Engineer: The target is the bromodomain of human Peregrin, and the site mixes hydrophobic side chains with acidic and basic ones. How does an antibody Fv cover the greasy parts without stranding the charges?

The target sequence: MQLTPFLILLRKTLEQLQEKDTGNIFSEPVPLSEVPDYLDHIKKPMDFFTMKQNLEAYRYLNFDDFEEDFNLIVSNCLKYNAKDTIFYRAAVRLREQGGAVLRQA

The starting Fv: VH: EVQLVQSGAEVKKPGSSVKVSCKASGGTLYSYVVSWVRQAPGQGLEWMGGIFAAVDFTNYAQKFQGRVTITADESTSTAYMELSSLRSEDTAVYYCARGPVPHYRLDPMSWGQGTLVTVSS VL: NFMLTQPHSVSESPGKTVTISCTRSSGSSISNLVYWYQQRPGSAPTTVIYRTDKRASGVPDRFSGSIDSSSNSASLTISGLKTEDEADYYCQSSEFDGTPMVFGGGTKLTVL

In silico complex, binder last:
């Protein structure tokens, strides 16, 4: 794959966002075998591994598309999970800390 | 392999508190659920509560709500369980266990060796 | 919360096969987040099966686990029984985020 200044920026930004997911809760897709009703509620699943694959496949043509997928990680989790769960708390923290990372990029 | 080592046995009077420690070696507690489970003599396993320190999450069994406090210290890889207002029926072996972890974790549950707490007059 | 029900005891001869059941109370479906623990007298529990059918490190392949959705139950199966398998066995499950842990009442396995 060819490296571009934009691709390098996205890789750095993705690494910084993942550093804010200290529990590694969003590192991989929600396992549909464990959560069989997930797709009844969530139309576009997203996670950091999938974002990395999209990045390396040149699927992010601008920063807004990249940010949209990050926001899906957060919004999907807040939509699916109850407020008193590990997952919901992690999404709230990631929204706050990841927002700061995106503003500085 | 992670090893969980708990503090030693304790004898306590009714109305007092006990704080049991659980130190991890060969692994971390930070990004795992650490649960506290007790077993009264001749009885089964009873979940008391758990902590997921990475997001400052604690959950307590309703039976122990108000009497139990579970904490963790990342710098020492140690979890703690404190049970207050002790009664004779709190006499049990207290275990810490690491796991299950949320989402895509393949690690099996690891158990500490247990801490006998005896509550007697 | 839900409850998990196990038989109080089971017994079988060396070399034979035993199955220990773990039935989740009605009103909710059993998930694949089922763990099995072995506890010998005077010792801490140890994990033998995690996430339904995965063996912990060092556990012989004669130990296996399964789920039957139609009976809303999980099972631990031990083939080729040995006297060292004599112990208490607990099933445990949880909600998706791993809390709370719900334990079955335990099953005493006797190898005669």
């Amino acid at each position: 794959m060819q490296l571009t200044p934009f691709l390098i920026l996205l890789r750095k930004t993705l690494e910084q966002l993942q550093e804010k997911d200290t529990g590694n809760i969003f590192s991989e897709p929600v396992p549909l075998s464990e959560v069989p009703d997930y797709l009844d509620h969530i139309k576009k699943p997203m996670d950091f591994f999938t974002m990395k694959q999209n990045l390396e496949a040149y699927r992010y043509l601008n920063f807004d598309d990249f940010e949209e997928d990050f926001n899906l990680i957060v919004s999907n989790c807040l939509k699916y999970n109850a407020k008193d769960t590990i997952f919901y708390r992690a999404a709230v923290r990631l929204r706050e800390q990841g927002g700061a990372v995106l503003r500085q990029a | 392999e992670v090893q969980l080592v708990q503090s030693g046995a304790e004898v306590k009077k009714p109305g007092s508190s006990v704080k049991v420690s659980c130190k991890a070696s060969g692994g971390t507690l930070y990004s795992y659920v650490v649960s506290w489970v007790r077993q009264a003599p001749g009885q089964g396993l009873e979940w008391m509560g758990g902590i997921f320190a990475a997001v400052d999450f604690t959950n307590y069994a309703q039976k122990f709500q108000g009497r139990v406090t579970i904490t963790a210290d990342e710098s020492t890889s140690t979890a703690y369980m404190e049970l207050s207002s002790l009664r004779s029926e709190d006499t049990a072996v207290y275990y810490c266990a690491r796991g299950p972890v949320p989402h895509y974790r393949l690690d099996p549950m690891s158990w500490g060796q247990g801490t006998l707490v005896t509550v007697s007059s | 919360n839900f409850m998990l029900t196990q038989p109080h005891s089971v017994s079988e001869s060396p070399g034979k096969t035993v199955t220990i059941s773990c039935t989740r109370s009605s009103g909710s479906s059993i998930s694949n987040l089922v763990y099995w623990y072995q506890q010998r007298p005077g010792s801490a529990p140890t994990t033998v099966i995690y996430r339904t059918d995965k063996r912990a490190s060092g556990v012989p392949d004669r130990f296996s686990g399964s789920i039957d959705s139609s009976s809303n139950s999980a099972s631990l199966t031990i083939s080729g029984l040995k006297t060292e398998d004599e112990a208490d066995y607990y099933c445990q499950s949880s909600e998706f985020d791993g809390t709370p842990m719900v334990f079955g009442g335990g099953t005493k396995l006797t190898v005669l």

Analyst: Every structure and outcome here is computed, with effects on binding inferred from modelled complexes rather than measured. Numbering is sequential along each chain, and residues without a chain label are the target's.

At the start, heavy-chain CDR-H2 lies against I25, D84 to I86 and the helical residues R89, A90 and R93. Heavy-chain CDR-H3 and light-chain CDR-L3 share P31, I86 and F87, while light-chain R51 forms a salt bridge with E34. Each mutant is built on, and compared with, the incumbent, the best design so far.

Engineer: What happens with heavy-chain A54H and F57Y plus light-chain D97F?

Analyst: The combination is predicted to impair binding severely. Beforehand, heavy-chain A54 makes backbone hydrogen bonds to T22 and R93, heavy-chain F57 covers D84 to I86 and R89, and light-chain D97 rests on I86 and F87. All three grow, so crowding is plausible, but the mutant has no reliable pose and no single substitution can be blamed.

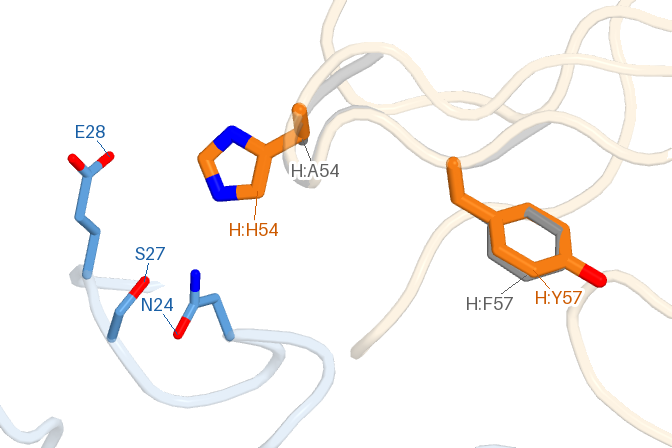
Heavy-chain A54H and F57Y near N24, S27 and E28, with the old binder laid onto the new pose, old side chains gray, new ones orange and target residues blue. These views use one predicted model apiece and draw its polar contacts as dashes; the text goes by what most predictions agree on, which may be fewer bonds.

Engineer: And heavy-chain H103Y, in CDR-H3?

Analyst: Expected affinity is about the same, so the incumbent stays. Histidine hydrogen-bonds to the P29 backbone and touches V30 and P31, whereas tyrosine lies against P31 and E34. Heavy-chain V101 also takes over I86 and F87 from heavy-chain P102. It looks like an even trade.

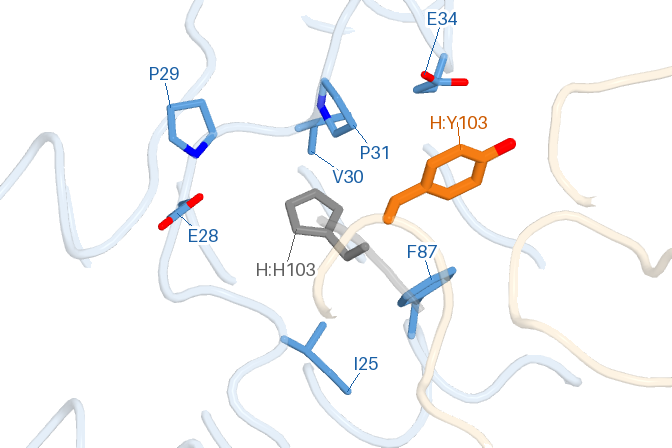
Heavy-chain H103Y among P29, V30, P31 and E34.

Engineer: What about heavy-chain A54Q, Y104A and R105Q?

Analyst: That mutant is less likely to bind, by the model. It enlarges the alanine beside T22, removes a ring that touches E28 and P31, and replaces an arginine that only grazes N24. Its placement is uncertain, and the three effects cannot be separated.

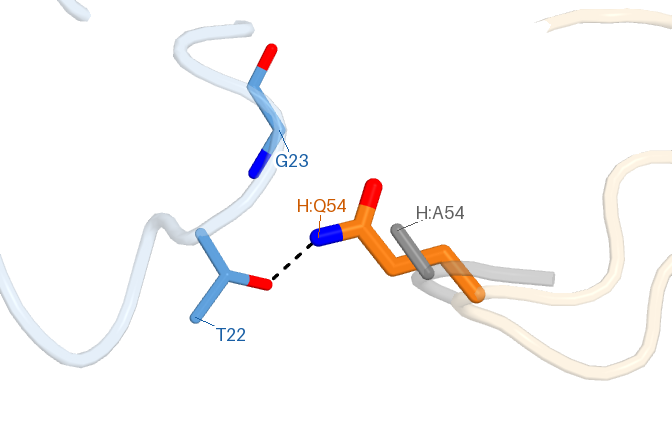
Heavy-chain A54Q beside T22 and G23.

Engineer: How does light-chain D97G fare alone?

Analyst: It is computed to be unfavorable. Glycine removes the CDR-L3 side chain lying against I86 and F87, which may leave that patch poorly covered in this background. No dependable pose emerges to confirm that.

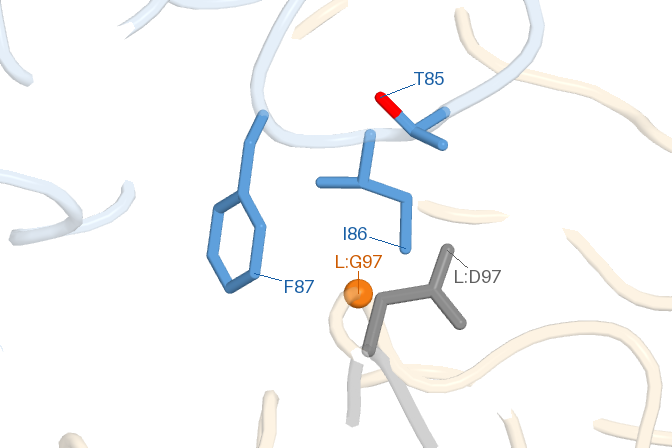
Light-chain D97G with T85, I86 and F87.

Engineer: Heavy-chain A54Y?

Analyst: Tyrosine there is expected to reduce affinity. Alanine sits against T22, close enough for backbone hydrogen bonds, and a large ring may prevent that approach. The new contacts are too uncertain to read.

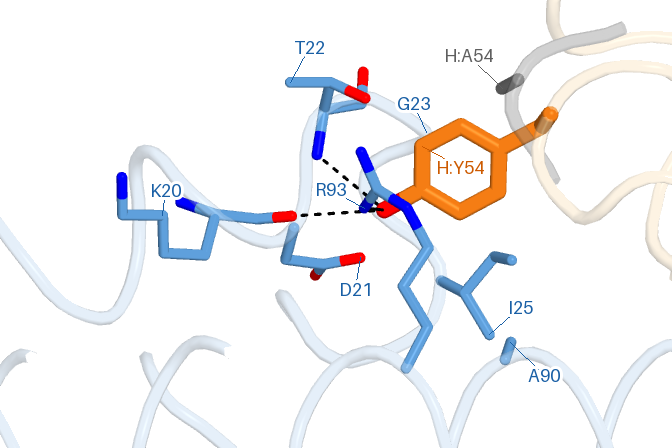
Heavy-chain A54Y near T22, I25, A90 and R93.

Engineer: What does light-chain D97W do?

Analyst: It is predicted to impair binding. An indole might seem a better partner than aspartate for I86 and F87, yet the model finds no convincing arrangement. Since glycine also loses, size alone does not explain this position.

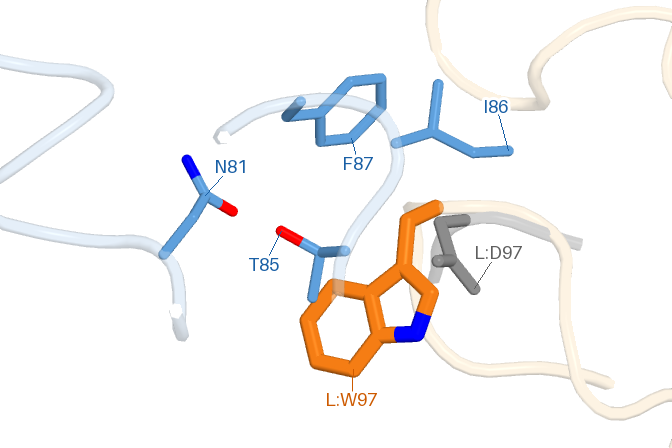
Light-chain D97W with N81, T85, I86 and F87.

Engineer: Suppose heavy-chain H103Y comes with light-chain N32D and D97G.

Analyst: Predicted binding is essentially unchanged, and the starting design remains the incumbent. The tyrosine reaches V30, P31, E34 and F87, with a backbone hydrogen bond to E34, and heavy-chain V101 meets I25, I86 and F87. Against that, light-chain D32 puts a negative charge beside E34, the glycine only brushes the target, and heavy-chain A54 loses its bond to R93. Gains and costs may cancel.

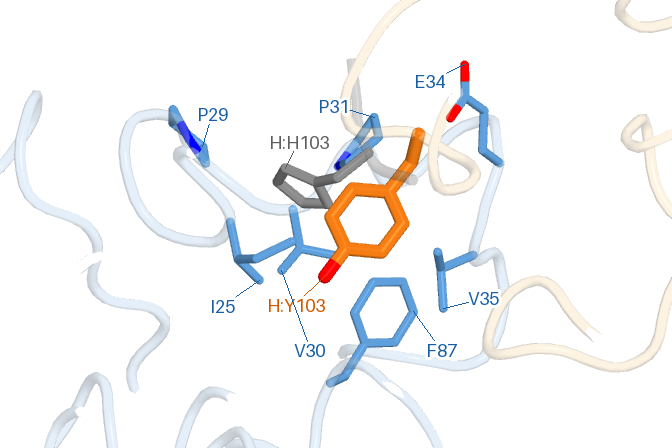
Heavy-chain H103Y with V30, P31, E34, V35 and F87.

Engineer: And heavy-chain S31G, V101L and H103Y with light-chain D97G?

Analyst: This mutant is predicted to improve binding and becomes the incumbent. Heavy-chain L101 lies on I25, I86 and F87, where valine had no steady contact, and heavy-chain P102 withdraws. Heavy-chain Y103 meets P31 and V35, and light-chain F96 gains Y80. Heavy-chain G31 gives up a faint contact with T22 and G23, while light-chain G97 only skims I86 and F87. Leucine's longer reach plausibly suits that hydrophobic patch, but the four substitutions share the credit.

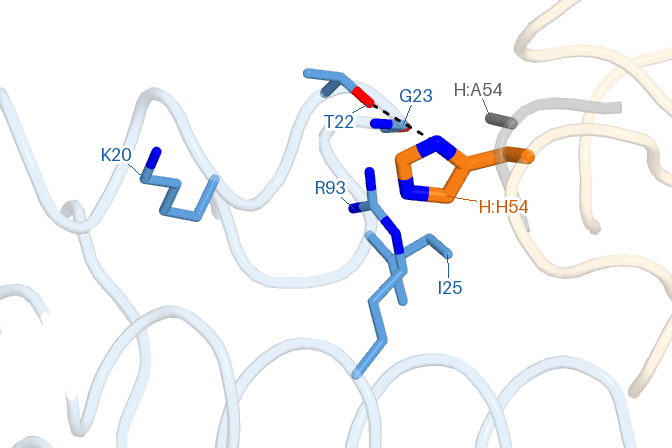
Heavy-chain A54H near K20, T22, I25 and R93.

Engineer: Before building on that, how does heavy-chain A54H alone, the mutant just preceding it, compare with the starting design?

Analyst: It is computed to be unfavorable, with no trustworthy pose to replace alanine's contacts with T22 and R93. Histidine and tyrosine each lose alone, suggesting little room there. Only the four-substitution mutant is carried forward.

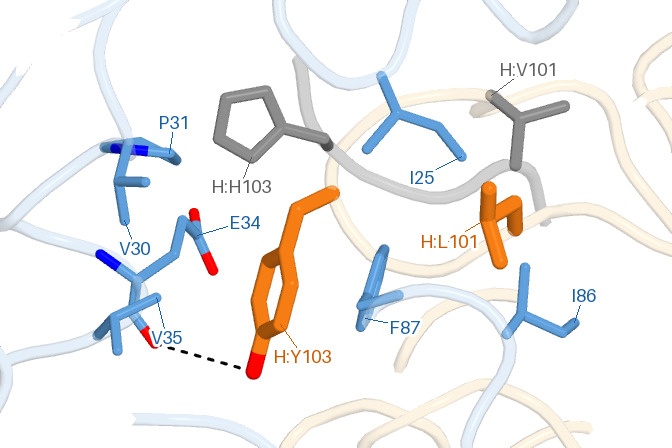
Heavy-chain H103Y and V101L with I25, P31, V35, I86 and F87.

Engineer: On that incumbent, what about heavy-chain Y30N, G99T and P102L with light-chain N32D?

Analyst: They are expected to reduce affinity sharply. In the incumbent, heavy-chain Y30 touches T22, heavy-chain G99 has no steady contact, heavy-chain P102 grazes F87 and light-chain N32 grazes E34. Replacing glycine and proline could reshape CDR-H3, and aspartate could repel E34, but without a reliable pose both ideas are conjecture.

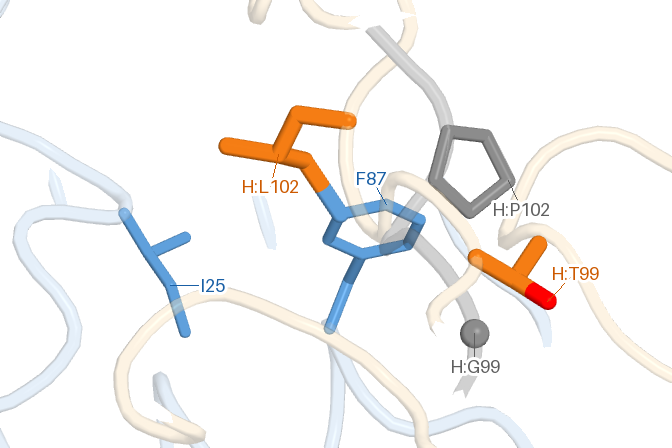
Heavy-chain P102L and G99T with I25 and F87.

Engineer: Light-chain A56P, in CDR-L2?

Analyst: It is computed to be neutral and is not kept. Neither residue holds a contact with the target. Elsewhere, heavy-chain D56 exchanges a salt bridge with R93 for a backbone hydrogen bond to R89, and heavy-chain F57 loses touch with R89.

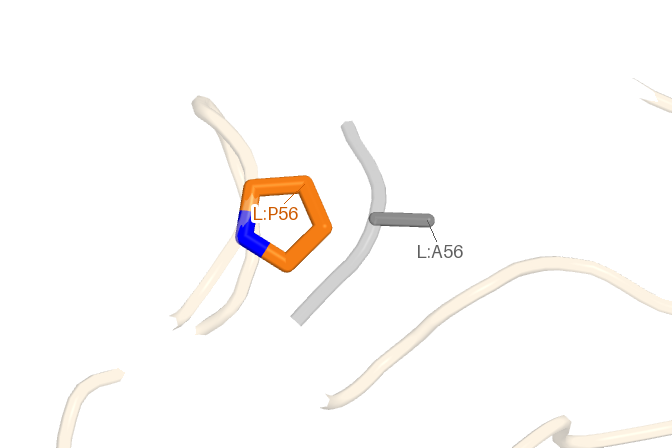
Light-chain A56P, with no target residue close enough to draw.

Engineer: How about light-chain L33Y, in CDR-L1?

Analyst: That substitution is expected to enhance affinity, and it joins the incumbent. Leucine makes no steady contact, whereas tyrosine hydrogen-bonds to E34. A long side chain ending in a neutral donor suits a carboxylate, and as this is the only substitution, the bond is a likely explanation.

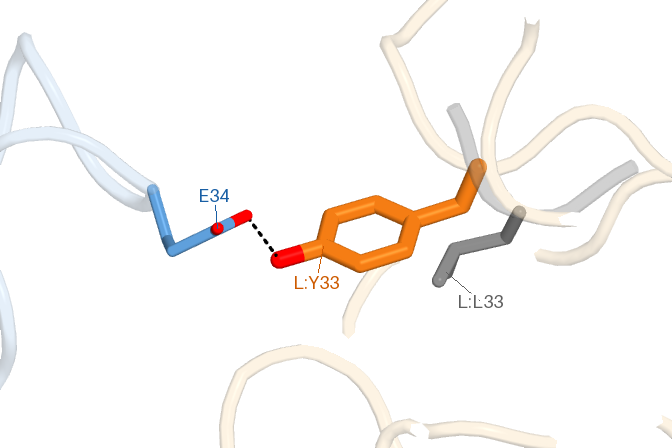
Light-chain L33Y beside E34.

Engineer: What follows from heavy-chain V55I, F57L, L101Y and Y103F?

Analyst: By the model, the mutant is far less likely to bind. All four positions are engaged beforehand: valine with R89 and A90, phenylalanine with D84 to I86 and R89, leucine with I86 and F87, and tyrosine with V30, P31, E34, V35 and F87. The replacements remain largely hydrophobic, so shape or the lost hydroxyl may matter, though no credible pose shows which.

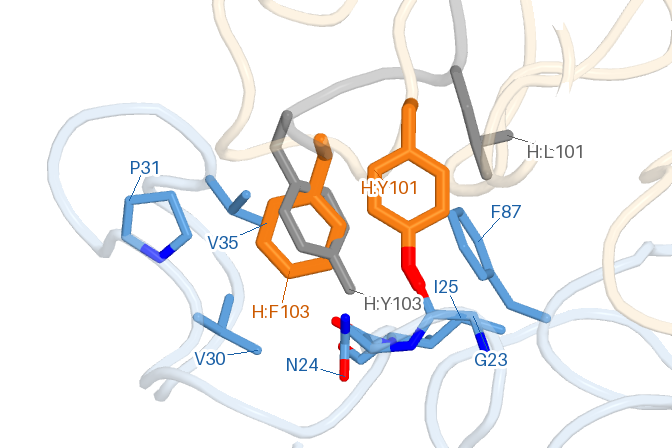
Heavy-chain Y103F and L101Y among I25, V30, P31, V35 and F87.

Engineer: And heavy-chain M109P with light-chain S94Q and G98T?

Analyst: The set is computed to be slightly favorable and is carried forward. None of the old residues has a steady contact, and among the new ones only light-chain T98 brushes the target, at D84 and T85. Light-chain G97 gains a backbone-to-backbone hydrogen bond with I86, while heavy-chain D56 loses its salt bridge with R93. A small loop adjustment may be responsible.

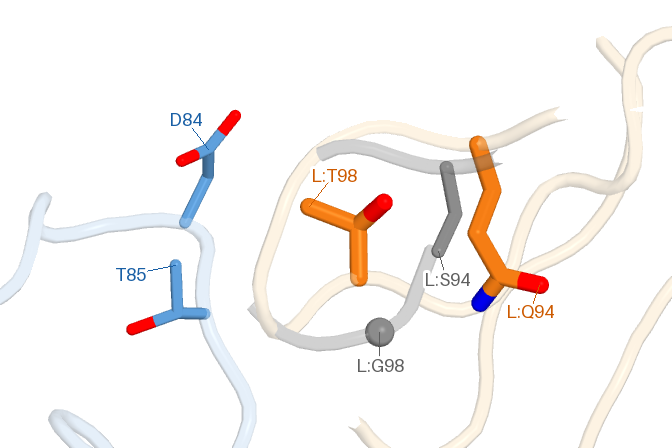
Light-chain G98T and S94Q with D84 and T85.

Engineer: What about light-chain P100I?

Analyst: It is predicted to improve binding slightly and is kept. Neither residue at this CDR-L3 position steadily touches the target, so the contacts do not explain the gain.

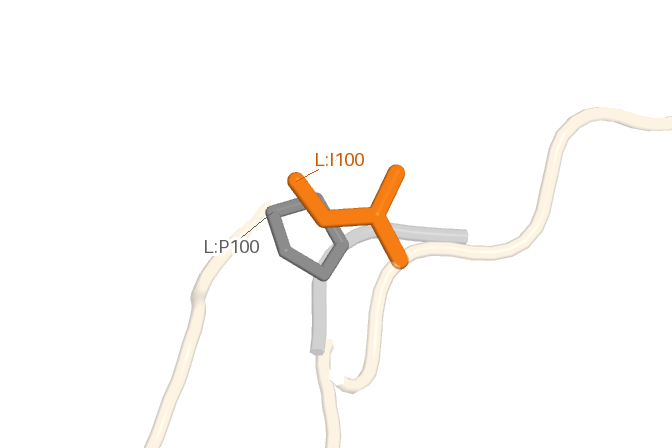
Light-chain P100I, with no target residue near enough to show.

Engineer: Which design comes out best overall?

Analyst: The one carrying heavy-chain S31G, V101L, H103Y and M109P with light-chain L33Y, S94Q, D97G, G98T and P100I. By the model, it is far more likely to bind than the start, and its interface is predicted with confidence.

Its sequence: VH: EVQLVQSGAEVKKPGSSVKVSCKASGGTLYGYVVSWVRQAPGQGLEWMGGIFAAVDFTNYAQKFQGRVTITADESTSTAYMELSSLRSEDTAVYYCARGPLPYYRLDPPSWGQGTLVTVSS VL: NFMLTQPHSVSESPGKTVTISCTRSSGSSISNYVYWYQQRPGSAPTTVIYRTDKRASGVPDRFSGSIDSSSNSASLTISGLKTEDEADYYCQSQEFGTTIMVFGGGTKLTVL

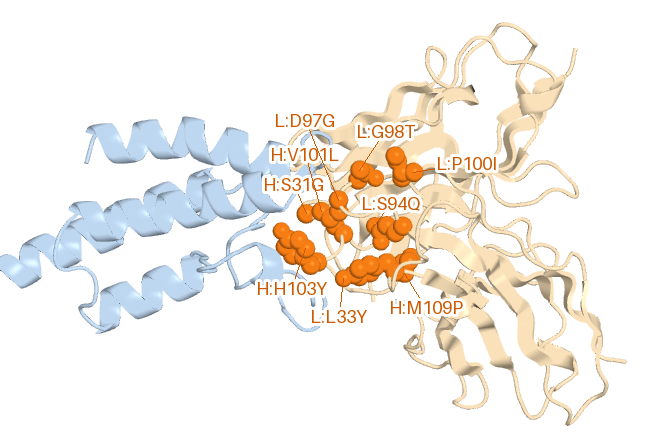
The whole final complex, target pale blue and binder pale orange, with side chains that differ from the start as orange spheres.

Engineer: So what does this target want from a binder?

Analyst: The predictions favor well-fitted hydrophobic cover for I25, I86 and F87, shared among heavy-chain F52, F57, L101 and Y104 and light-chain F96. Heavy-chain Y103 spreads its ring over V30, P31 and V35, and heavy-chain V55 lies along the helix at A90. E34 favors a positive charge and a hydrogen-bond donor, here light-chain R51 and Y33. Small residues, heavy-chain A54 and light-chain G97, make backbone bonds to T22 and I86. Context matters, though: alone, that glycine is computed to be unfavorable and heavy-chain Y103 neutral.

The predictions argue against rings at heavy-chain position 54 and tryptophan at light-chain position 97. More tentatively, because the evidence comes from combined substitutions, they discourage an acid beside E34 and reshaping several established hydrophobic contacts at once.